A tyrosine in a loop, with a proline beside it and a leucine close by, marked the binding site on translation initiation factor IF-1 1. The rest of the site combined hydrophobic side chains from the target's strands with an acidic stretch near its N-terminus.

Target sequence: MSKEDMIELEGVVIEMLPESRFRVRLDNNMEILAYGSGKMKMHRIRVLLGDRVTVEMSPYDLTKGRINFRHPTANPGAGPRPSHHHRR

The starting design was a helical minibinder of 84 residues: MSEREIERELKRERREVLRLAREARRLGKEEEVERAYRRFKRFERVFERYKERLPGLPEILGMYEEVYKFLRRFFRRMKRRAAQ

Structure prediction before any mutation:
């Protein structure tokens, strides 16, 4: 598929599934099946429950997508880390 | 008109406009782009009518809005290329 024919949407991982698959609740309230990209596996980026992700989807199949980016924690107060955030 | 009936109509229109859009991109012919664009205008009218009658976007329409946004970008690019 050409990248011109792709949709990118943001959402939150709501379920971890076997074989590096995830259920993601998109910001438009739809749920889709997503899988990790080979790039993320190569860089050892782990996607966990509750992570905010960007999903790349084909408009021709809106039930599946590929996670191509994991966003940094949006709520820095949720952990012991300082509120300092960056990377964009 | 029931929400199910509107969704069924939107699903049909989405399926048809995407089929024609795929063919227009593969073939690259102006007539195929025009045919797909006319179908897109019908999808747009149905989508806008539903949005107008239901001011909040219900969960079932969220993805149709994303398809609509995609199609607007798609046809903007296809028309630009045809003009070159």
């Amino acid at each position: 598929m050409s990248k011109e024919d792709m949709i990118e949407l943001e959402g939150v991982v709501i379920e971890m599934l076997p074989e590096s698959r995830f259920r993601v609740r998109l910001d438009n309230n739809m749920e889709i099946l997503a899988y990790g990209s080979g790039k993320m596996k190569m860089h050892r980026i782990r996607v966990l429950l509750g992570d905010r992700v960007t999903v790349e989807m084909s408009p021709y199949d809106l039930t599946k997508g590929r996670i191509n980016f994991r966003h940094p924690t949006a709520n820095p107060g949720a952990g012991p880390r300082p509120s300092h955030h960056h990377r964009r | 008109m029931s929400e199910r009936e509107i969704e069924r109509e939107l699903k049909r229109e989405r399926r048809e406009v995407l089929r024609l859009a795929r063919e227009a991109r593969r073939l690259g012919k102006e007539e195929e782009v025009e045919r797909a664009y006319r179908r897109f205008k019908r999808f747009e009218r149905v989508f806008e009518r539903y949005k107008e009658r239901l001011p909040g976007l219900p969960e079932i329409l969220g993805m149709y809005e994303e398809v609509y946004k995609f199609l607007r970008r798609f046809f903007r690019r296809m028309k630009r290329r045809a003009a070159q």

All structures and binding outcomes described here were computed, and none was measured.

From the binder's first helix, R14 lay against the target's L62, L18 and R22 against its Y60, and R25 formed a salt bridge with its D5. From the third helix, M63, E66, V67 and F70 met hydrophobic target side chains, while E59 reached the target's N29 and R77 its E4. Each variant was made by swapping binder residues in the best design so far and was compared with that design.

The first swap, F70H, replaced a phenylalanine that rested on the target's D5, I7 and P59. Predicted affinity held about level, and the starting design was kept. The histidine lost P59 but stayed against D5 and I7 and hydrogen-bonded to the D5 backbone. The polar bond may have roughly repaid the lost packing.

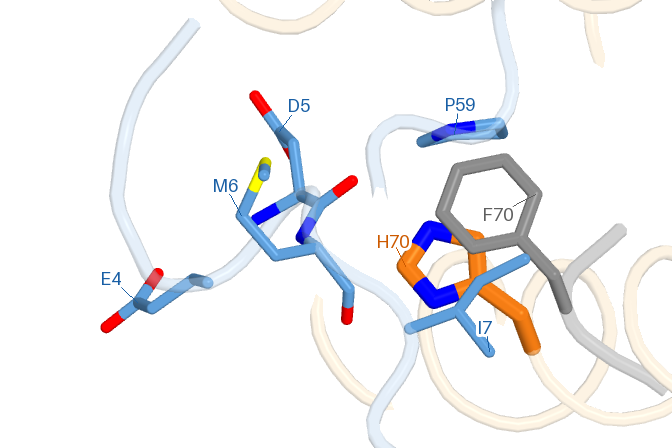
F70H near the target's D5, I7 and P59, with the old side chain in gray, the new one in orange and target residues in blue. In every panel, a dashed line is a polar contact in that particular model; the discussion ignores those that don't recur across predictions.

F70S changed the same ring, and R77N, made with it, replaced an arginine that formed a salt bridge with the target's E4. Predicted affinity fell steeply. The variant could not be placed reliably on the target, leaving no new contacts to read. Losing the ring, the charge pair or both could have been responsible.

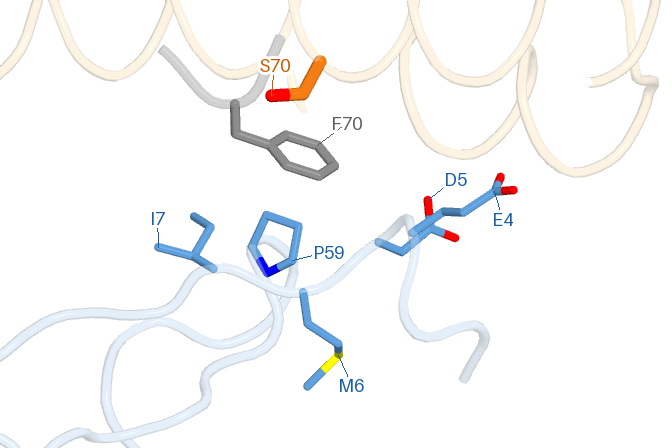
F70S, laid onto the earlier design's pose, beside the target's D5, I7 and P59.

Next came L18Y and E59G. The binder's L18 had touched the target's P59 and Y60, and its E59 the target's N29. Predicted affinity rose, making this the best design so far. Y18 kept the leucine's partners, while G59 only grazed the target's N28 and M30. The binder's R15 took over from R22 against the target's Y60 and hydrogen-bonded to its backbone, and the binder's I60 met M30. An aromatic ring plausibly suited the proline and tyrosine of the loop, but neither swap was tested alone.

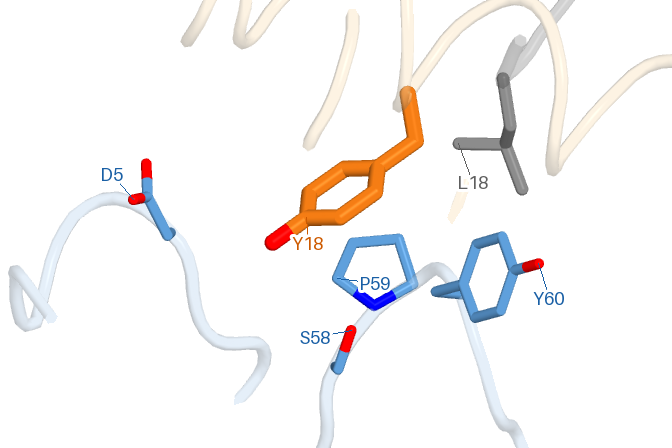
L18Y with the target's D5, S58, P59 and Y60.

R14A, M63F and V67S were then made together. R14 had hydrogen-bonded to the backbone of the target's P59 and leaned on L62. M63 had sat among the target's L9, M30, M57 and L62, and V67 against its I7 and L62. A large fall in predicted affinity followed, with no dependable bound arrangement. Trimming side chains around L62 while adding a rigid ring may have spoiled the fit.

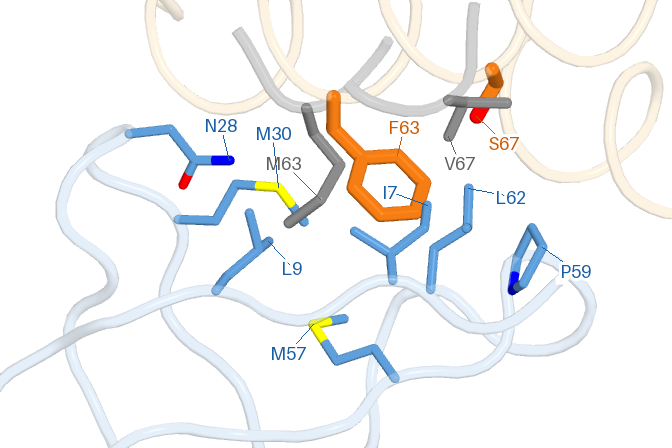
M63F and V67S among the target's I7, L9, M30, M57 and L62.

G59S added a small side chain where glycine had skimmed the target's N28 and M30. Predicted affinity was essentially unchanged, so glycine stayed. The serine settled against the target's N29 and M30, while the binder's V67 lost touch with I7. This position seemed to have room for a small residue without gaining much from it.

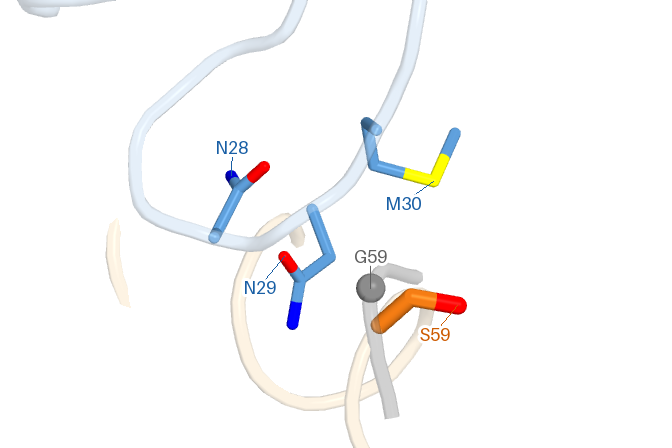
G59S beside the target's N28, N29 and M30.

E66D shortened a glutamate that lay against the target's L9. Predicted affinity rose sharply, and the variant became the best design so far. The aspartate still touched L9 and now hydrogen-bonded to the target's N28. Elsewhere, the binder's F74 reached the target's E4, and V67 parted from I7. Aspartate carries the same charge on a chain shorter by one methylene, so the gain probably came from geometry, with a less mobile carboxylate held at a suitable distance from N28.

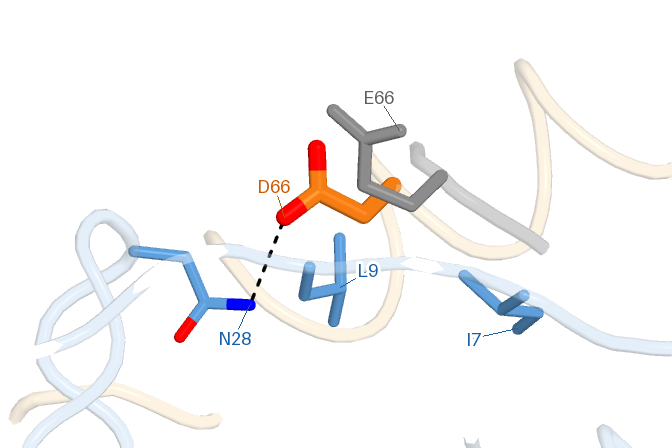
E66D with the target's I7, L9 and N28.

With D66 in place, a variant combined R22E, R25M and G59E. Both arginines had formed salt bridges with the target's D5, R25 also with E4, and G59 had brushed the target's N28, N29 and M30. Predicted affinity fell a long way, and the binder's placement became uncertain. Removing positive charge and adding negative charge opposite an acidic stretch was a likely cause, though the glutamate at 59 may have contributed.

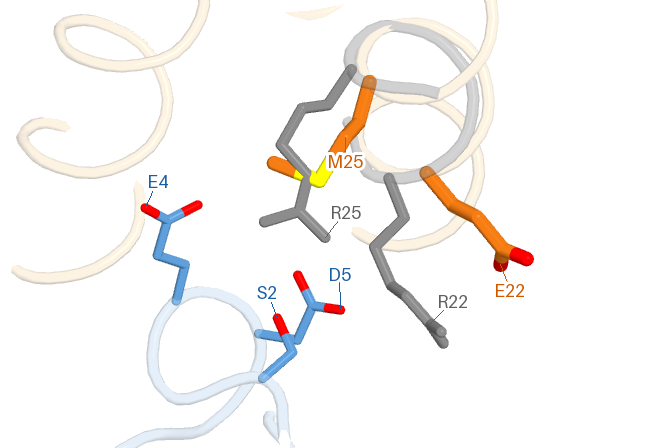
R25M and R22E, overlaid on the earlier design's pose, near the target's S2, E4 and D5.

I60Y and M63T both changed neighbours of the target's M30, with M63 also touching its L9, M57 and L62. The pair brought a steep fall in predicted affinity, and no trustworthy complex emerged. Threonine is short, branched and polar, so it probably filled this hydrophobic patch poorly, although its effect could not be separated from the tyrosine's.

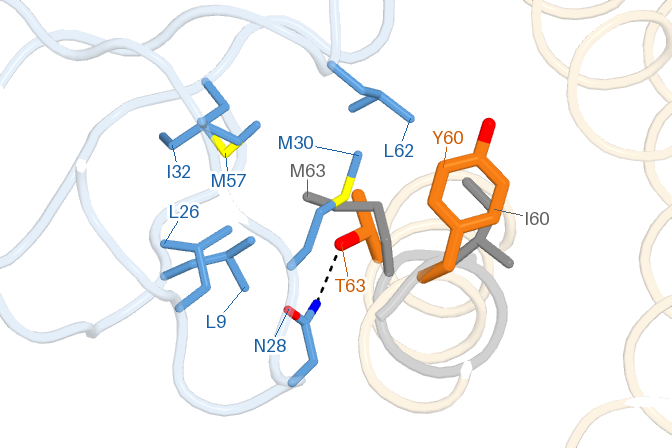
M63T and I60Y by the target's L9, M30, M57 and L62.

M63L put leucine into that patch, alongside R14A, which removed an arginine that touched the target's L62 and hydrogen-bonded to the backbone of P59 and Y60. Predicted affinity fell. The alanine made no lasting contact, and the leucine reached the target's M30 and L62 but not L9 or M57. Leucine apparently offered suitable chemistry with too little reach, but the lost arginine bonds could also explain the result.

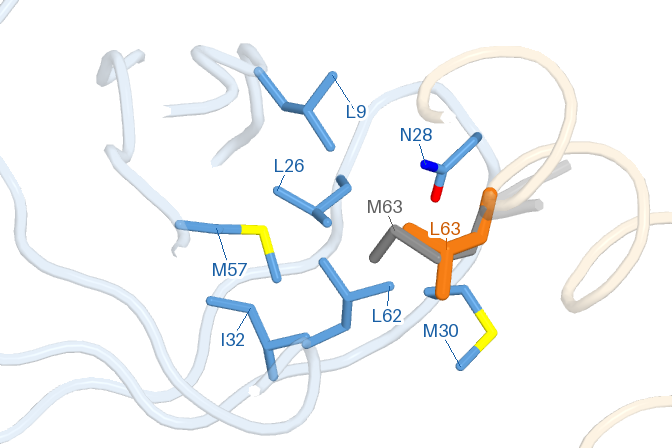
M63L with the target's L9, M30, M57 and L62.

In another variant, R25K altered the binder's salt-bridge partner for the target's E4 and D5, and F70R replaced the ring that by then lay against the target's E4, D5, M6, I7 and P59. Predicted affinity fell heavily, with no clear binding geometry. Since lysine kept the charge, the lost ring was the likelier cause, though the pairing left that unproven.

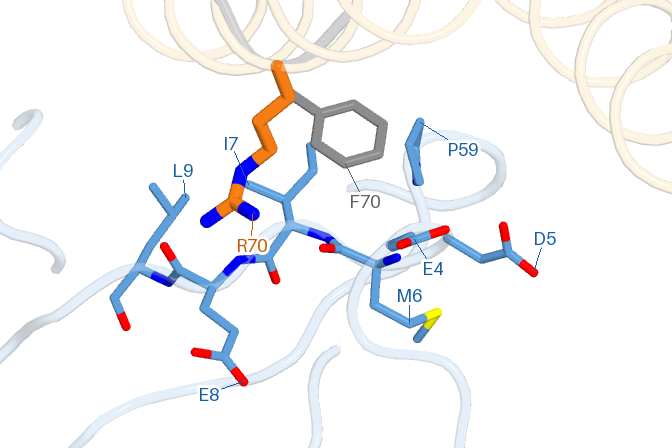
F70R, placed on the earlier design's pose, near the target's E4, D5, I7 and P59.

M63S was tried alone, replacing the methionine that spanned the target's L9, M30, M57 and L62. Predicted affinity fell sharply, and the binder had no well-defined position. Here the loss belonged to a single swap. A small hydroxyl side chain presumably left the hydrophobic patch unfilled.

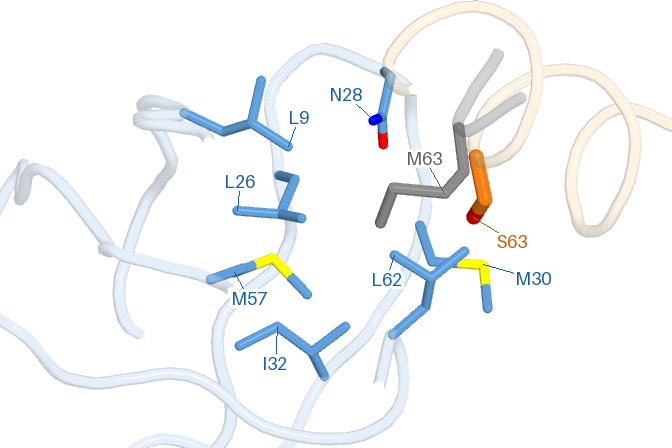
M63S, laid onto the earlier design's pose, among the target's L9, M30, M57 and L62.

F70L, also made alone, exchanged the ring lying on the target's E4 through I7 and P59 for a branched aliphatic side chain. The fall in predicted affinity was large, and no reliable contacts could be assigned. Histidine had been tolerated here in the starting design, which suggested that a flat ring mattered more than hydrophobicity alone.

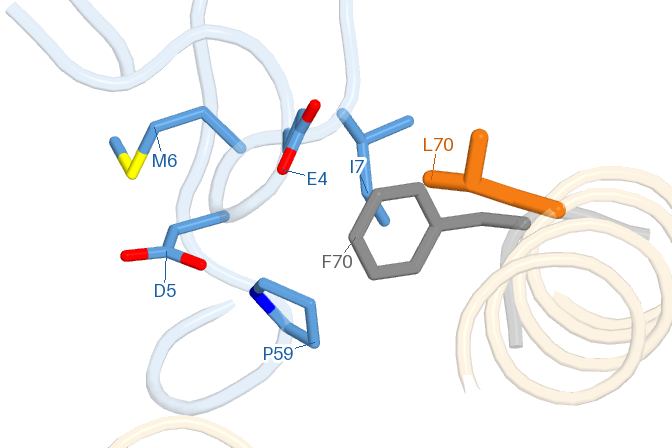
F70L, overlaid on the earlier design's pose, beside the target's D5, M6, I7 and P59.

G59Y placed a large ring where glycine made only glancing contact with the target's N28, N29 and M30. Predicted affinity fell. The tyrosine engaged those residues just as faintly, and the binder's I60 came away from M30. The added bulk may have disturbed neighbouring packing while supplying little of its own.

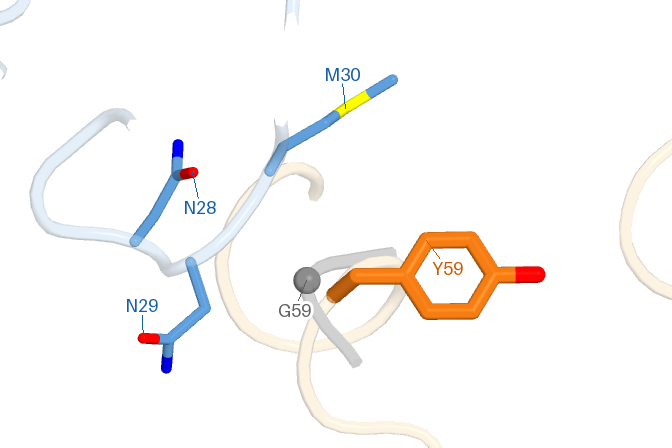
G59Y next to the target's N28, N29 and M30.

Y18F, M63I and D66M came as a set. Y18 had touched the target's D5, P59 and Y60 and hydrogen-bonded to the D5 backbone. M63 had filled the hydrophobic patch, and D66 had touched the target's L9 and bonded to N28. Predicted affinity fell far below that of the best design so far, and no convincing complex was found. The loss of hydrogen-bonding groups and the shorter, branched residue at 63 were both plausible causes.

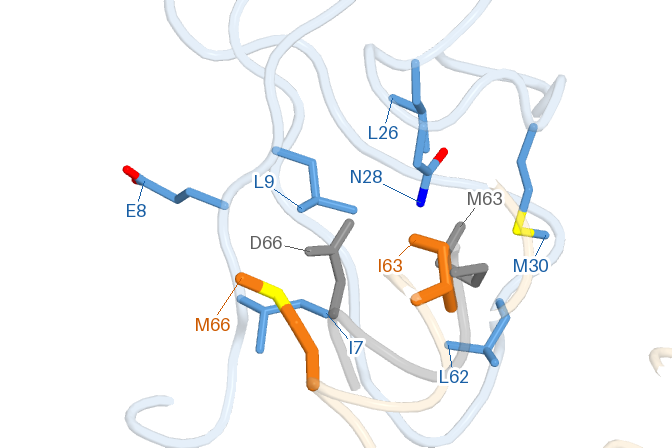
M63I and D66M with the target's L9, N28, M30 and L62.

Tyrosines entered at three positions through R14Y, I60Y and F74Y. R14 had bonded to the backbone of the target's P59 and Y60 and touched L62, while I60 had rested on the target's M30 and F74 on its E4. The result was a fall in predicted affinity. Each tyrosine kept its predecessor's packing, and Y74 added a hydrogen bond to the target's D5, but Y14 bonded only to P59. The binder's R15, Y18 and Y64 also lost packing against the target's Y60, D5 and L62, respectively. These scattered losses may have outweighed the new bond.

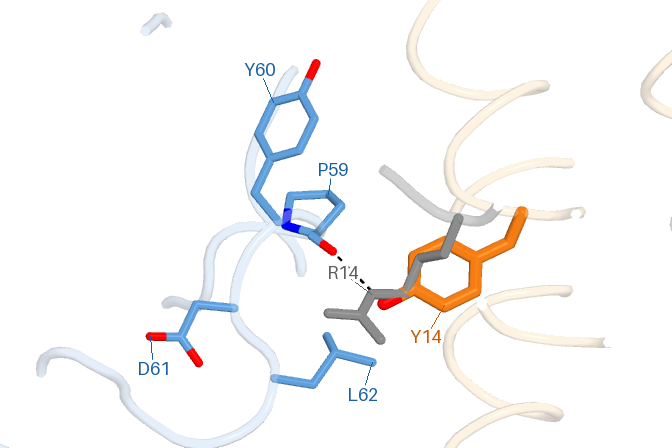
R14Y beside the target's P59, Y60, D61 and L62.

G59K, F70N and F74K replaced the glycine near the target's N28 through M30, the ring over its E4 through I7 and P59, and the ring against its E4. Predicted affinity fell greatly, leaving the bound arrangement unresolved. Any attraction between K74 and the acidic stretch was apparently too little to offset the lost rings or the longer residue at 59.

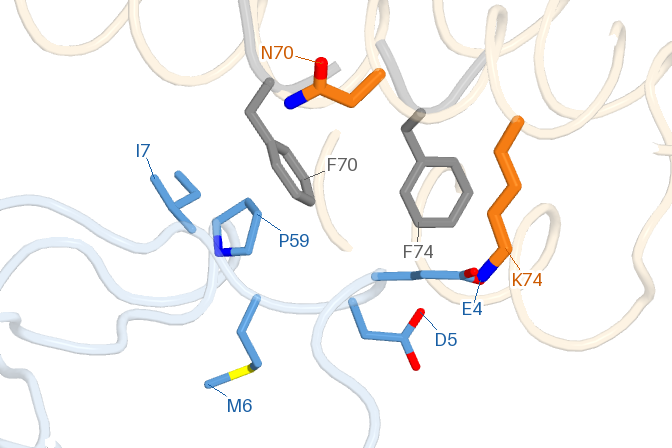
F70N and F74K, placed on the earlier design's pose, near the target's E4, D5, I7 and P59.

R22D reversed the charge of an arginine paired with the target's D5, while M63F replaced the methionine among the target's L9, M30, M57 and L62. There was a steep fall in predicted affinity and no settled placement. Repulsion from D5 and an ill-fitting ring were both reasonable explanations, and this variant could not distinguish them.

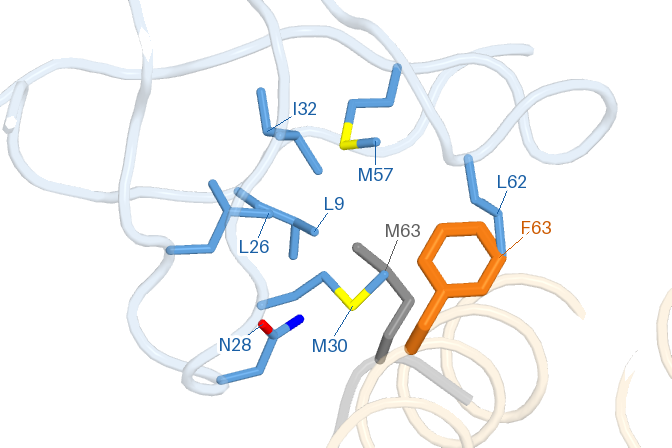
M63F, laid onto the earlier design's pose, with the target's L9, M30, M57 and L62.

R15E and P55A were combined with F70H. R15 had lain against the target's Y60 and bonded to its backbone, P55 in the binder's second helix had made no consistent contact, and F70 had covered the target's E4 through I7 and P59. Predicted affinity rose, and all three swaps were carried forward. H70 hydrogen-bonded to the backbone of the target's E4 and M6 while resting on D5, M6 and I7. E15 hardly reached Y60, and A55 stayed out of the interface. The binder's Y18 traded its D5 contacts for a backbone hydrogen bond with Y60, and R14 lost its own bond to Y60. The histidine's bonds may have helped, but F70H alone had made little difference earlier, so the accompanying or previously kept swaps could have mattered too.

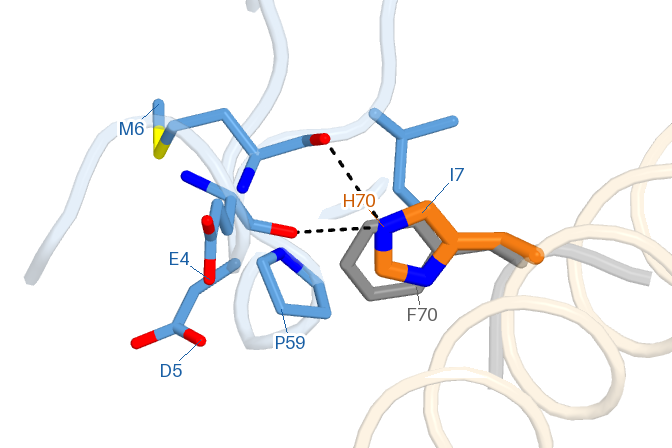
F70H with the target's E4, D5, M6, I7 and P59.

E15W, R19M and H70R were made on that design. E15 had grazed the target's Y60, R19 had shared a backbone hydrogen bond with it, and H70 had bonded and packed along the target's E4 through I7. Predicted affinity fell sharply, and the binder could not be positioned with confidence. This matched the other variants lacking a ring at 70, although the swaps near Y60 may have added to the loss.

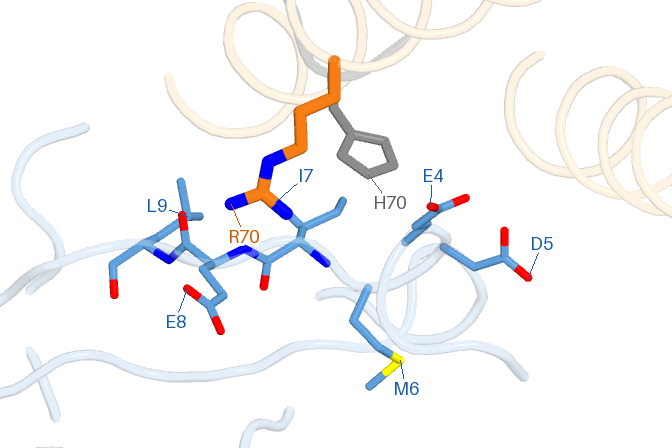
H70R, overlaid on the earlier design's pose, beside the target's E4, D5, M6 and I7.

The best design overall therefore carried R15E, L18Y, P55A, E59G, E66D and F70H, and its predicted affinity was far above that of the starting design.

Final sequence: MSEREIERELKREREEVYRLAREARRLGKEEEVERAYRRFKRFERVFERYKERLAGLPGILGMYEDVYKHLRRFFRRMKRRAAQ

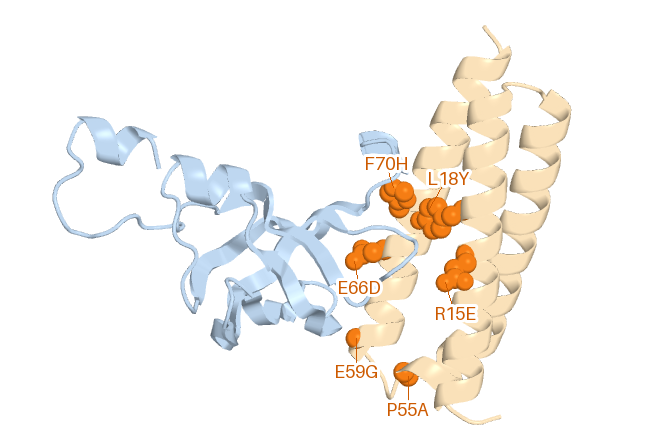
The whole final complex, with the target in pale blue, the binder in pale orange and the side chains that differ from the start as orange spheres.

The predictions favored a binder anchored at positions 63 and 70. At 63 they favored methionine, long and flexible enough to span the target's L9, M30, M57 and L62. At 70 they favored a flat ring, phenylalanine or histidine, against the target's D5 through I7, with histidine also able to bond to the backbone. Aspartate at 66, within hydrogen-bonding reach of the target's N28, gave the clearest gain from a single swap.

Around these, on evidence from combined swaps, the predictions favored arginines at 22 and 25 facing the target's acidic E4 and D5, arginine at 14 and tyrosine at 18 along its loop from P59 to L62, and aliphatic residues at 60 and 67 against its M30 and L62. Binder position 59 did best when small, as glycine or serine. The changes to avoid, by these predictions, were a short, branched or aromatic residue at 63, loss of the ring at 70, bulk at 59, and negative charge at 22 opposite the target's acidic stretch.